Fitting an antibody to the strand edge of a DUF6894 domain

An exposed strand poses two chemical problems at once. Its backbone offers polar groups that need hydrogen-bond partners, while its valines and isoleucines present a greasy surface that only a well-fitting side chain can cover. This site on a DUF6894 domain-containing protein from Alphaproteobacteria combined such a strand with neighbouring helices and charged residues, and the binder was an antibody Fv. All structures were computed rather than measured, and every change in binding reflects how a structure prediction model rated that variant's interface.

Target sequence: MPHYHLNIYNGHGDTPDAEGRDFPDQAAAHEQAIAGIRSMLSEEALTGAIDLCGRIEIVADDGAIVAVVPFSDAVAIRSPHPPA

Starting antibody: VH: QVQLVESGGGVVQPGRSLRLSCAASGFTVTTYDMHWVRQAPGKGLEWVALISGDGSNKYYADSVKGRFTISRDNSKNTVYLQVNTLRAEDTALYYCARALTFGNPRYAGIFLYWGQGTLVTVSS VL: QSVLTQPPSVSAAPGQMVTISCSGSSSNIGSNYVSWYQHLPGTAPKLLIYDNSSRLSGIPDRFSGSKSGTSVTLGITGLQTGDEADYYCGTWDISLNRAVFGGGTKLTVL

Predicted complex (target, then binder):
């Protein structure tokens, strides 16, 4: 099973995933990244804000970037009024 | 380790056809948008076609629309470009490229991995 | 004609700095994130910058990107002879419904 690190980059600093974990494939790593982003945004929403500035980089053991998951991929935002 | 290997290029006469292949390893081709990009001798990069990860959308450059068909075989983890009715202008090195993200529209057209290319030469 | 406009060439001495511009429209650079690629002879293109300004891990910080309106700029400081390459900007065009590239800029380090 491939081993990936899900490193978080946002406006408050970097949060590396030093240990990583085994995934069946890259789609499974993507699902975990989405779940992690949703968990972070849920906690942030409890304080009255959601900041979509940020991404997870999915990285292999050799340091190679496999894919990028922007925070905006984890949620759909629907406004009650169309923007001007 | 992600790798893309193109094949199927060659020297052909105008009006003939080729099928280009892009064999992927280190990821599943249905996970990402997959693209073909070409470079004619002495020219810049030109985007050719894409197939979306879920297979629901295929897009083509105007210069190849109606002549080229992108497809894939999921059991072989391989993307194809059928290049029909070839013209001298189609002479190029053809690259396969994989998207950076999992289908984010703001990141559309950003390519993280590229193959080494397969050469198509159209000459009479 | 490339949809995105780049200068055909730029040059500077080792240790110096260059900028490479890339101009587009509201349907491409104005609507979507822009990437920059380094293309060395005999190799595949290499992604340097995504989302206008973010470097991939492992890309030196002497490479930088910025966006203003419908234009983007790649900056390269501390030029090295190994930086001689073609550089391309790329993005998605929502009107044409396709990826688009600039025509490329040849960087020469004199």
């Amino acid at each position: 099973m491939p081993h990936y690190h899900l490193n978080i980059y946002n406006g408050h600093g970097d949060t590396p995933d030093a240990e990583g974990r085994d995934f069946p494939d890259q789609a499974a790593a993507h699902e975990q990244a989405i779940a992690g982003i949703r968990s972070m945004l849920s906690e942030e929403a409890l304080t009255g804000a959601i900041d979509l500035c940020g991404r997870i980089e999915i990285v292999a053991d050799d340091g190679a970037i496999v894919a990028v998951v922007p925070f905006s991929d984890a949620v759909a935002i629907r406004s009650p009024h169309p923007p001007a | 380790q992600v790798q893309l290997v193109e094949s199927g290029g060659g020297v052909v006469q105008p009006g003939r056809s080729l099928r280009l292949s892009c064999a992927a390893s280190g990821f599943t081709v249905t996970t990402y948008d997959m693209h073909w990009v070409r470079q004619a001798p002495g020219k810049g990069l030109e985007w050719v076609a894409l197939i979306s990860g879920d297979g629901s959308n295929k897009y083509y450059a105007d210069s190849v629309k109606g002549r080229f068909t992108i497809s894939r075989d999921n059991s072989k983890n391989t993307v194809y470009l059928q290049v029909n009715t070839l013209r001298a202008e189609d002479t190029a090195l053809y690259y396969c490229a994989r998207a950076l993200t999992f289908g984010n529209p703001r990141y559309a057209g950003i390519f993280l991995y590229w193959g080494q290319g397969t050469l198509v030469t159209v000459s009479s | 004609q490339s949809v995105l406009t780049q200068p055909p060439s730029v040059s500077a001495a080792p240790g110096q700095m260059v900028t490479i511009s890339c101009s587009g429209s509201s349907s491409n650079i104005g609507s979507n994130y822009v990437s920059w690629y380094q293309h060395l002879p005999g190799t595949a293109p290499k992604l340097l910058i995504y989302d206008n300004s973010s470097r991939l891990s492992g890309i030196p910080d002497r490479f930088s990107g910025s966006k203003s309106g419908t234009s983007v700029t790649l900056g390269i400081t501390g030029l090295q002879t190994g930086d001689e390459a073609d550089y391309y900007c790329g993005t998605w065009d929502i009107s044409l419904n396709r990826a688009v590239f600039g025509g490329g800029t040849k960087l020469t380090v004199l």

Antibody residues are marked HC (heavy chain) or LC (light chain) and numbered sequentially along each chain, not by an antibody scheme. Residues without a chain label belong to the target. Each round mutated the template, the best design up to that point.

In the starting model, the third heavy-chain loop lay along the target from Ile65 to Asp73. The first heavy-chain loop met the helix carrying Gln26 and Ala27, and the light chain reached Arg55, Glu57 and Ile65.

Round 1 combined HC Y32F/F102L with LC L56I. HC Tyr32 had hydrogen-bonded to Gln26 and rested against it and Ala67, HC Phe102 had nestled among His30, Ile58, Ala67 and Val69, and LC Leu56 had touched Ile65. Predicted binding was sharply reduced, and the model found no reliable placement for the antibody. Leucine may have underfilled the space of HC Phe102, though any of the mutations could have contributed.

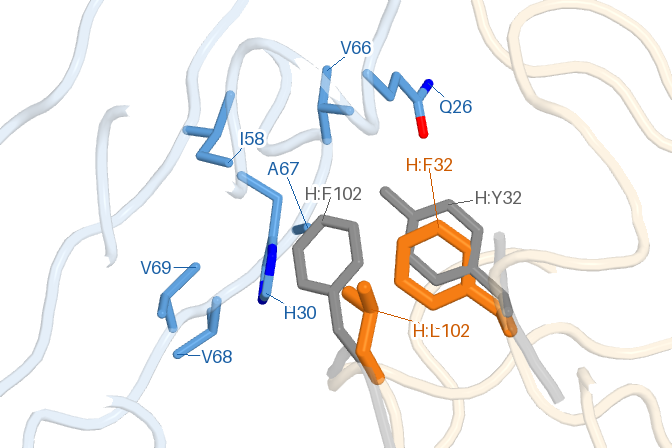
HC F102L and Y32F near Gln26, His30, Ile58 and Val69, with old side chains gray, new ones orange and target residues blue. Here and below, any dashes link polar atoms that lie close in one sampled model; a bond that most other predictions lack is treated as absent in the text.

Round 2 tried HC Y107F/L112Y with LC S57D. HC Tyr107 had lain on Pro70 and HC Leu112 on Ile65 and Val66, while LC Ser57 had touched Ile65 and hydrogen-bonded to Glu57. The variant ranked far lower, with its position uncertain. An aspartate beside the target's Glu57 could have brought like charges together, and tyrosine may have crowded the strand.

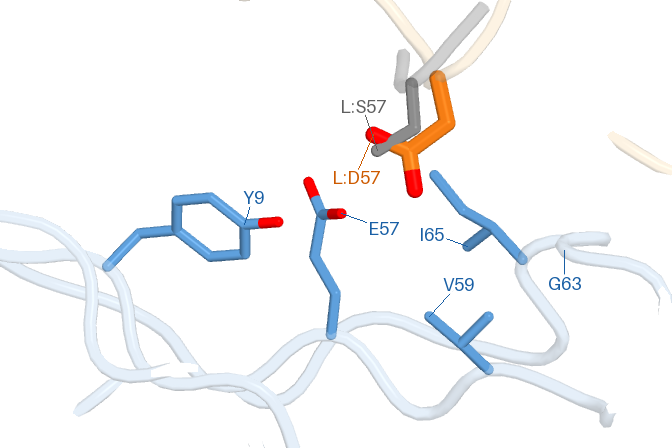
LC S57D, laid onto the template's pose, near Glu57, Gly63 and Ile65.

Round 3 brought HC Y113F and LC S54F/L56I. HC Tyr113 had covered Val66 and hydrogen-bonded to the Ile65 backbone, LC Ser54 had only grazed Arg55, and LC Leu56 had sat against Ile65. The modelled interaction got stronger, and this became the template. LC Phe54 now lay against Arg55, LC Ile56 kept Ile65, and HC Phe113 merely brushed the strand. LC Ser57 left Glu57 and Ile65 to bond with the Gly63 backbone. Aromatic rings pair well with arginine, so that contact plausibly helped, but it was never isolated.

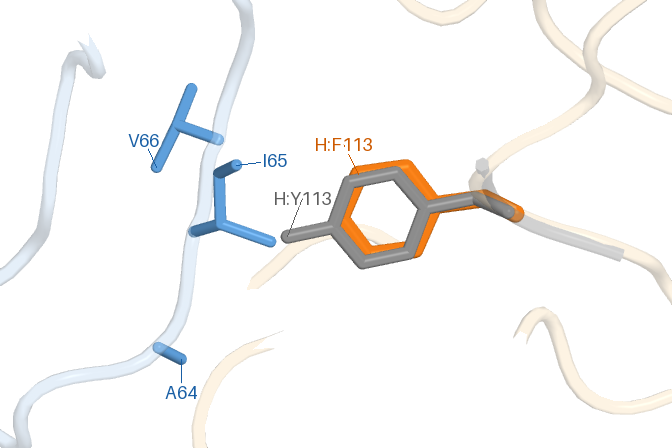
HC Y113F beside Ala64, Ile65 and Val66.

In round 4 the mutations were HC Y32M/T101Y and LC F54Y. The old residues had met Gln26 and Ala67, Val68, and Arg55, respectively. Predicted binding fell steeply, and no dependable complex emerged. Flexible methionine may have replaced a ring poorly, or tyrosine may have been too large for the place beside Val68.

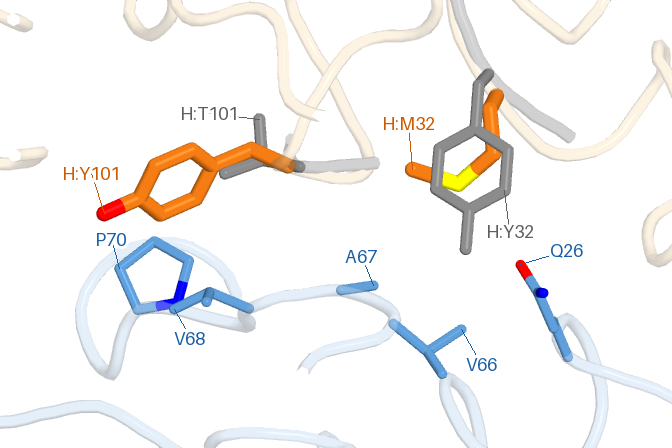
HC T101Y and Y32M near Gln26, Ala67, Val68 and Pro70.

Round 5 tested HC F27H/T101Y/Y107L. HC Phe27 had scarcely reached Gln26, while HC Thr101 had leaned on Val68 and HC Tyr107 on Pro70. This design ranked much lower and could not be placed with confidence. The shared T101Y cast suspicion on bulk at HC 101, although the removal of a ring from the proline was another candidate.

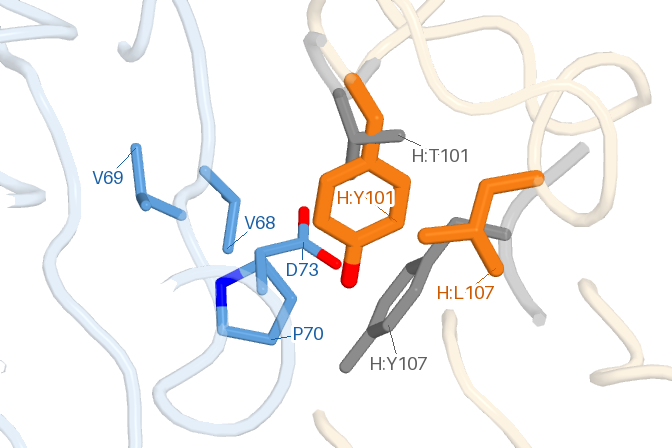
HC T101Y and Y107L near Val68, Pro70 and Asp73.

Round 6 made a single mutation, HC L100F. The leucine had packed against Val68, and their backbones had shared a hydrogen bond. The modelled interaction got much weaker. The phenylalanine touched Val68 and Pro70, but the backbone bond vanished and the antibody shifted. Despite new contacts with Val66, Ser72 and Asp73, HC Phe102 lost Ile58, HC Thr101 lost Val68 and HC Tyr32 lost Ala67. The larger ring probably pushed the loop out of register with the strand.

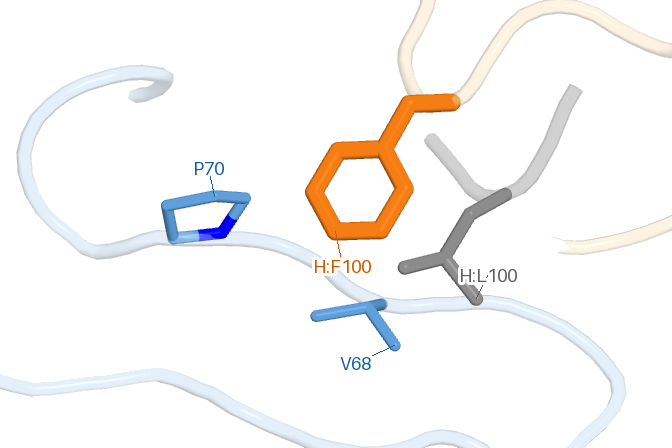
HC L100F beside Val68 and Pro70.

Round 7 joined HC F102E/I110S to LC I56L. HC Phe102 had occupied its pocket between helix and strands, HC Ile110 had no consistent target contact, and LC Ile56 had touched Ile65. Predicted binding was greatly reduced. HC Glu102 retained only His30, and the first heavy-chain loop lost contacts with Gln26, Ala27 and Ala67. HC Ser110 made no steady contact, LC Leu56 kept Ile65, and LC Ser57 picked up Tyr9, Glu57 and Ile65. A charged carboxylate likely suited the largely nonpolar pocket badly.

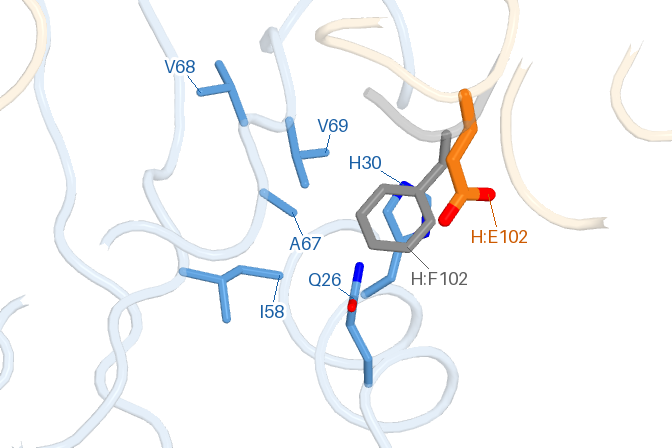
HC F102E among His30, Ile58, Ala67 and Val69.

For round 8, the template received HC F27Y/T101L/F102W. HC Phe27 had been at the fringe of Gln26, HC Thr101 on Val68 and HC Phe102 in the pocket. The result ranked far below the template, with no trustworthy binding position. All the replacements were larger, so crowding was a reasonable guess.

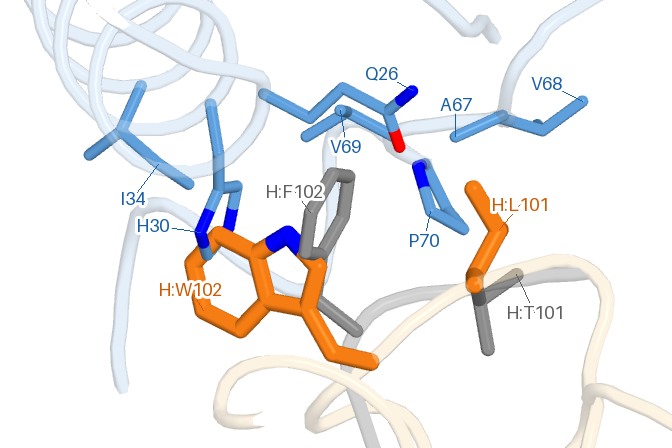
HC F102W and T101L, laid onto the template's pose, near His30, Ile34, Val68 and Val69.

Round 9 paired HC F102H/Y107I with LC S57W. These replaced the pocket phenylalanine, the tyrosine on Pro70 and the serine bonded to the Gly63 backbone. The modelled interaction weakened greatly, and the placement was unresolved. Histidine kept a ring at HC 102 but a smaller, more polar one, and its effect could not be separated from the others.

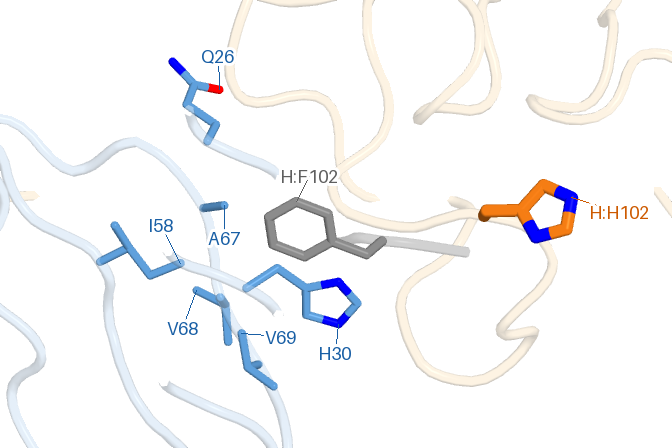
HC F102H, laid onto the template's pose, among His30, Ile58, Ala67 and Val69.

Round 10 tested HC Y32F alone. In this template, the tyrosine had hydrogen-bonded to Gln26 and touched Ala67. Predicted binding was improved, and the mutation was carried forward. The phenylalanine packed against both Gln26 and Ala67, suggesting that the ring's fit mattered more than the hydroxyl's bond. With HC Y32F and LC L56I now both in a higher-ranking design, HC F102L became the main suspect for round 1.

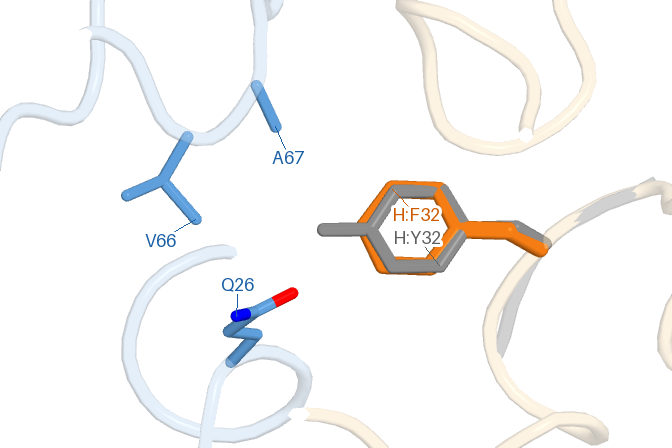
HC Y32F beside Gln26, Val66 and Ala67.

Round 11 introduced HC L100E/L112Y/F113V. HC Leu100 had paired with Val68, HC Leu112 had covered Ile65 and Val66, and HC Phe113 had by now settled on Val66. The design ranked much lower, and the model could not settle on a complex. A charge against Val68 may have been costly, and HC L112Y had also featured in the steep drop of round 2.

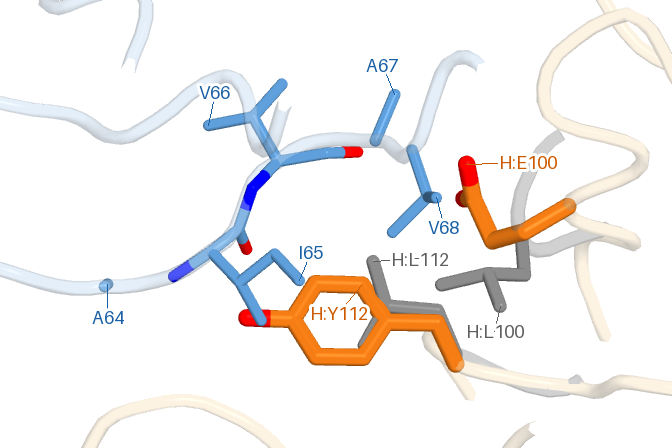
HC L112Y and L100E, laid onto the template's pose, along Ile65 to Val68.

Round 12 comprised HC F27W/L100I/F102D. HC Phe27 had skimmed Gln26, HC Leu100 had held Val68, and HC Phe102 had touched Gln26 as well as its usual pocket. Predicted binding dropped heavily, leaving no credible placement. As in round 7, an acid in that pocket was a likely contributor.

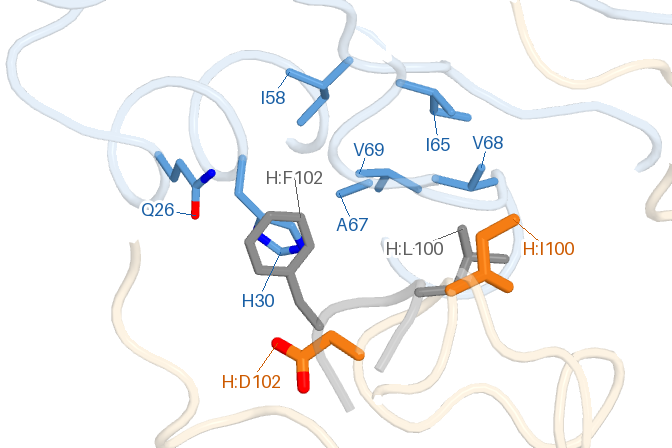
HC F102D and L100I near His30, Ile58, Val68 and Val69.

In round 13, HC F32I/F113L accompanied LC S57L. HC Phe32 had rested on Gln26 and Ala67 and HC Phe113 on Val66, while LC Ser57 had only just reached Gly63. The modelled interaction was far weaker and its geometry uncertain. Branched side chains may not have reproduced the flat faces of the rings, despite being hydrophobic too.

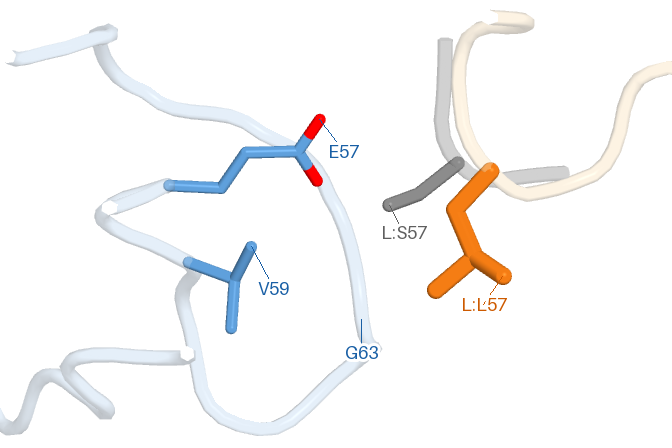
LC S57L, laid onto the template's pose, near Glu57, Val59 and Gly63.

Round 14 applied HC R106K/I110S/L112V. Neither HC Arg106 nor HC Ile110 had touched the target steadily, whereas HC Leu112 had packed against Ile65 and Val66. The variant ranked higher and became the template. The new lysine and serine also lacked steady contacts, the valine barely reached the strand, and HC Thr101 lost a contact with Pro70. The contacts did not explain the gain, though a change in the loop's preferred shape was possible.

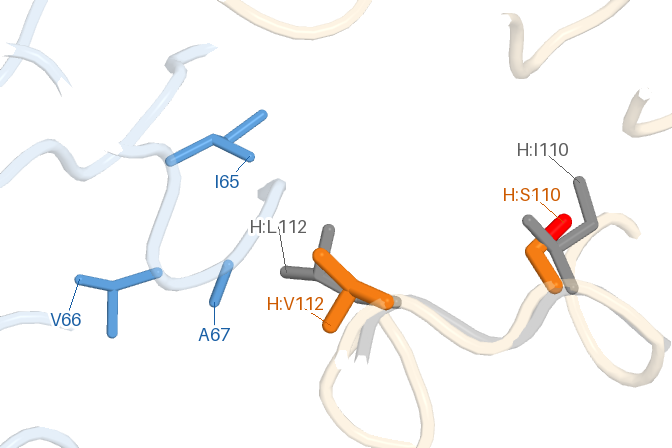
HC L112V and I110S near Ile65, Val66 and Ala67.

Round 15 combined HC G26Q/T31Y with LC Y50R. The backbone of HC Gly26 had bonded to Gln26, and HC Thr31 had touched Ala27. LC Tyr50, a framework residue, had hydrogen-bonded to Arg55 and Glu57 while packing against Arg55 and Val68. Predicted binding was severely reduced, with no convincing complex. Arginine may have repelled Arg55, and the larger heavy-chain residues may have crowded the helix.

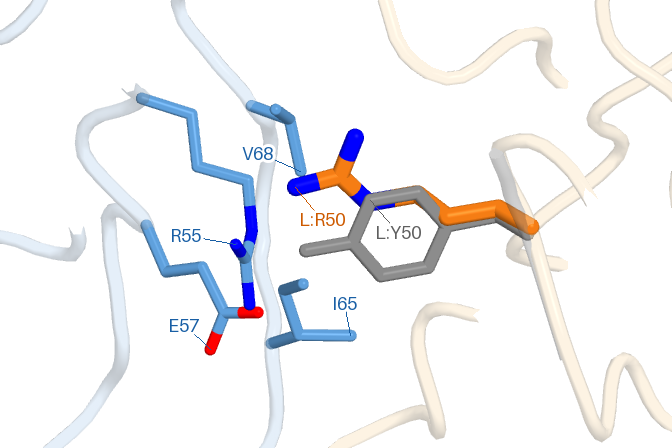
LC Y50R, laid onto the template's pose, near Arg55, Glu57 and Val68.

Round 16 changed HC Phe32, which had lain against Gln26 and Ala67, through the lone mutation F32L. It ranked far lower. The leucine hardly touched Gln26 and no longer reached Ala67. HC Gly26, Thr31 and Phe113 lost their contacts, while HC Val2 found Asp62 and Ala64 and the HC Thr28 backbone bonded to Gln26. The ring had apparently helped seat the surrounding region, a reading that also fitted the methionine and isoleucine variants.

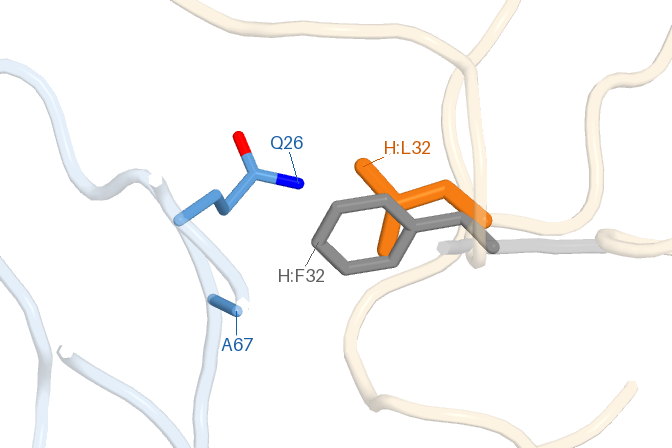
HC F32L beside Gln26 and Ala67.

Round 17 tried HC L100I/Y107F/F113Q, at positions that had engaged Val68, Pro70 and Val66, respectively. The modelled interaction got considerably weaker. HC Ile100 preserved both the backbone bond and the packing, and HC Phe107 stayed on Pro70, but HC Gln113 had no steady contact. HC Thr31 lost Ala27 as HC Phe27 gained Gln26. Uncovering Val66 was the most visible cost, though not an isolated one.

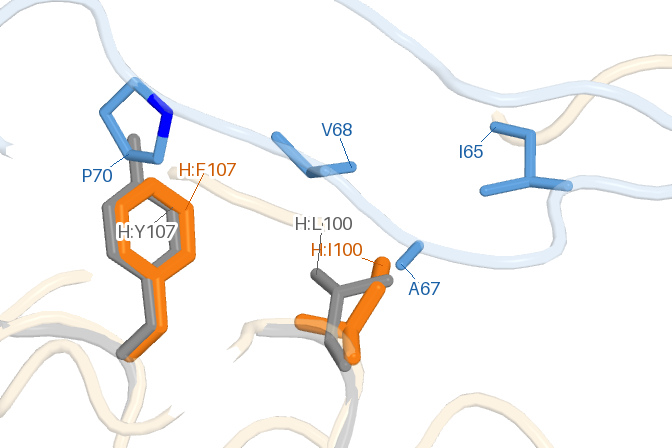
HC L100I and Y107F near Ala67, Val68 and Pro70.

The best design was the template from round 14, carrying HC Y32F/R106K/I110S/L112V/Y113F and LC S54F/L56I. It ranked far higher than the start, and its interface was predicted with confidence.

Final antibody: VH: QVQLVESGGGVVQPGRSLRLSCAASGFTVTTFDMHWVRQAPGKGLEWVALISGDGSNKYYADSVKGRFTISRDNSKNTVYLQVNTLRAEDTALYYCARALTFGNPKYAGSFVFWGQGTLVTVSS VL: QSVLTQPPSVSAAPGQMVTISCSGSSSNIGSNYVSWYQHLPGTAPKLLIYDNSFRISGIPDRFSGSKSGTSVTLGITGLQTGDEADYYCGTWDISLNRAVFGGGTKLTVL

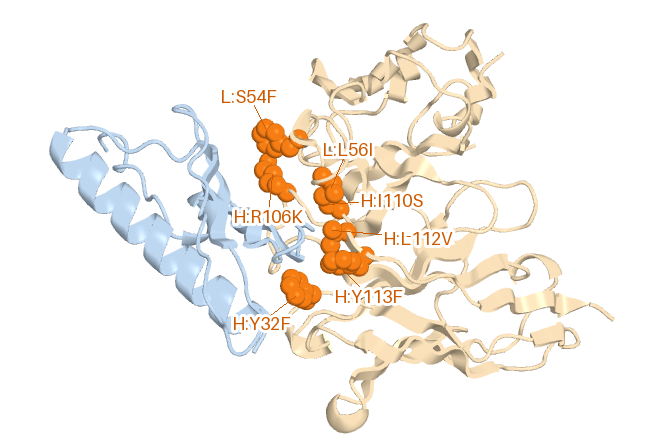
The final complex, with the target pale blue, the antibody pale orange and the side chains that differ from the start as orange spheres.

The predictions favored an antibody that paired with the strand's backbone and covered its side chains closely. HC Arg98 bonded to the Val66 backbone and HC Leu100 to that of Val68, where phenylalanine was a poor substitute for leucine. The clearest preference was at HC 32, where phenylalanine against Gln26 and Ala67 outranked both tyrosine and leucine. Every design that replaced HC Phe102 in the pocket of His30, Ile58, Ala67 and Val69 ranked far lower, although each carried other mutations too.

Around that core, the favored design placed rings on Pro70 (HC Tyr107), Val66 (HC Phe113) and Arg55 (LC Tyr50 and Phe54), with LC Ile56 on Ile65. Small or polar residues completed the rim: HC Gly26 and Thr31 at the helix, HC Asn104 at Asp73, and LC Ser57 at the Gly63 and Ile65 backbone. Mostly on the evidence of combined mutations, the predictions argued against extra bulk at HC 100, 101 and 112, acids in the nonpolar pocket or against Val68, like charges beside Arg55 or Glu57, and the trading of interface rings for branched or flexible side chains.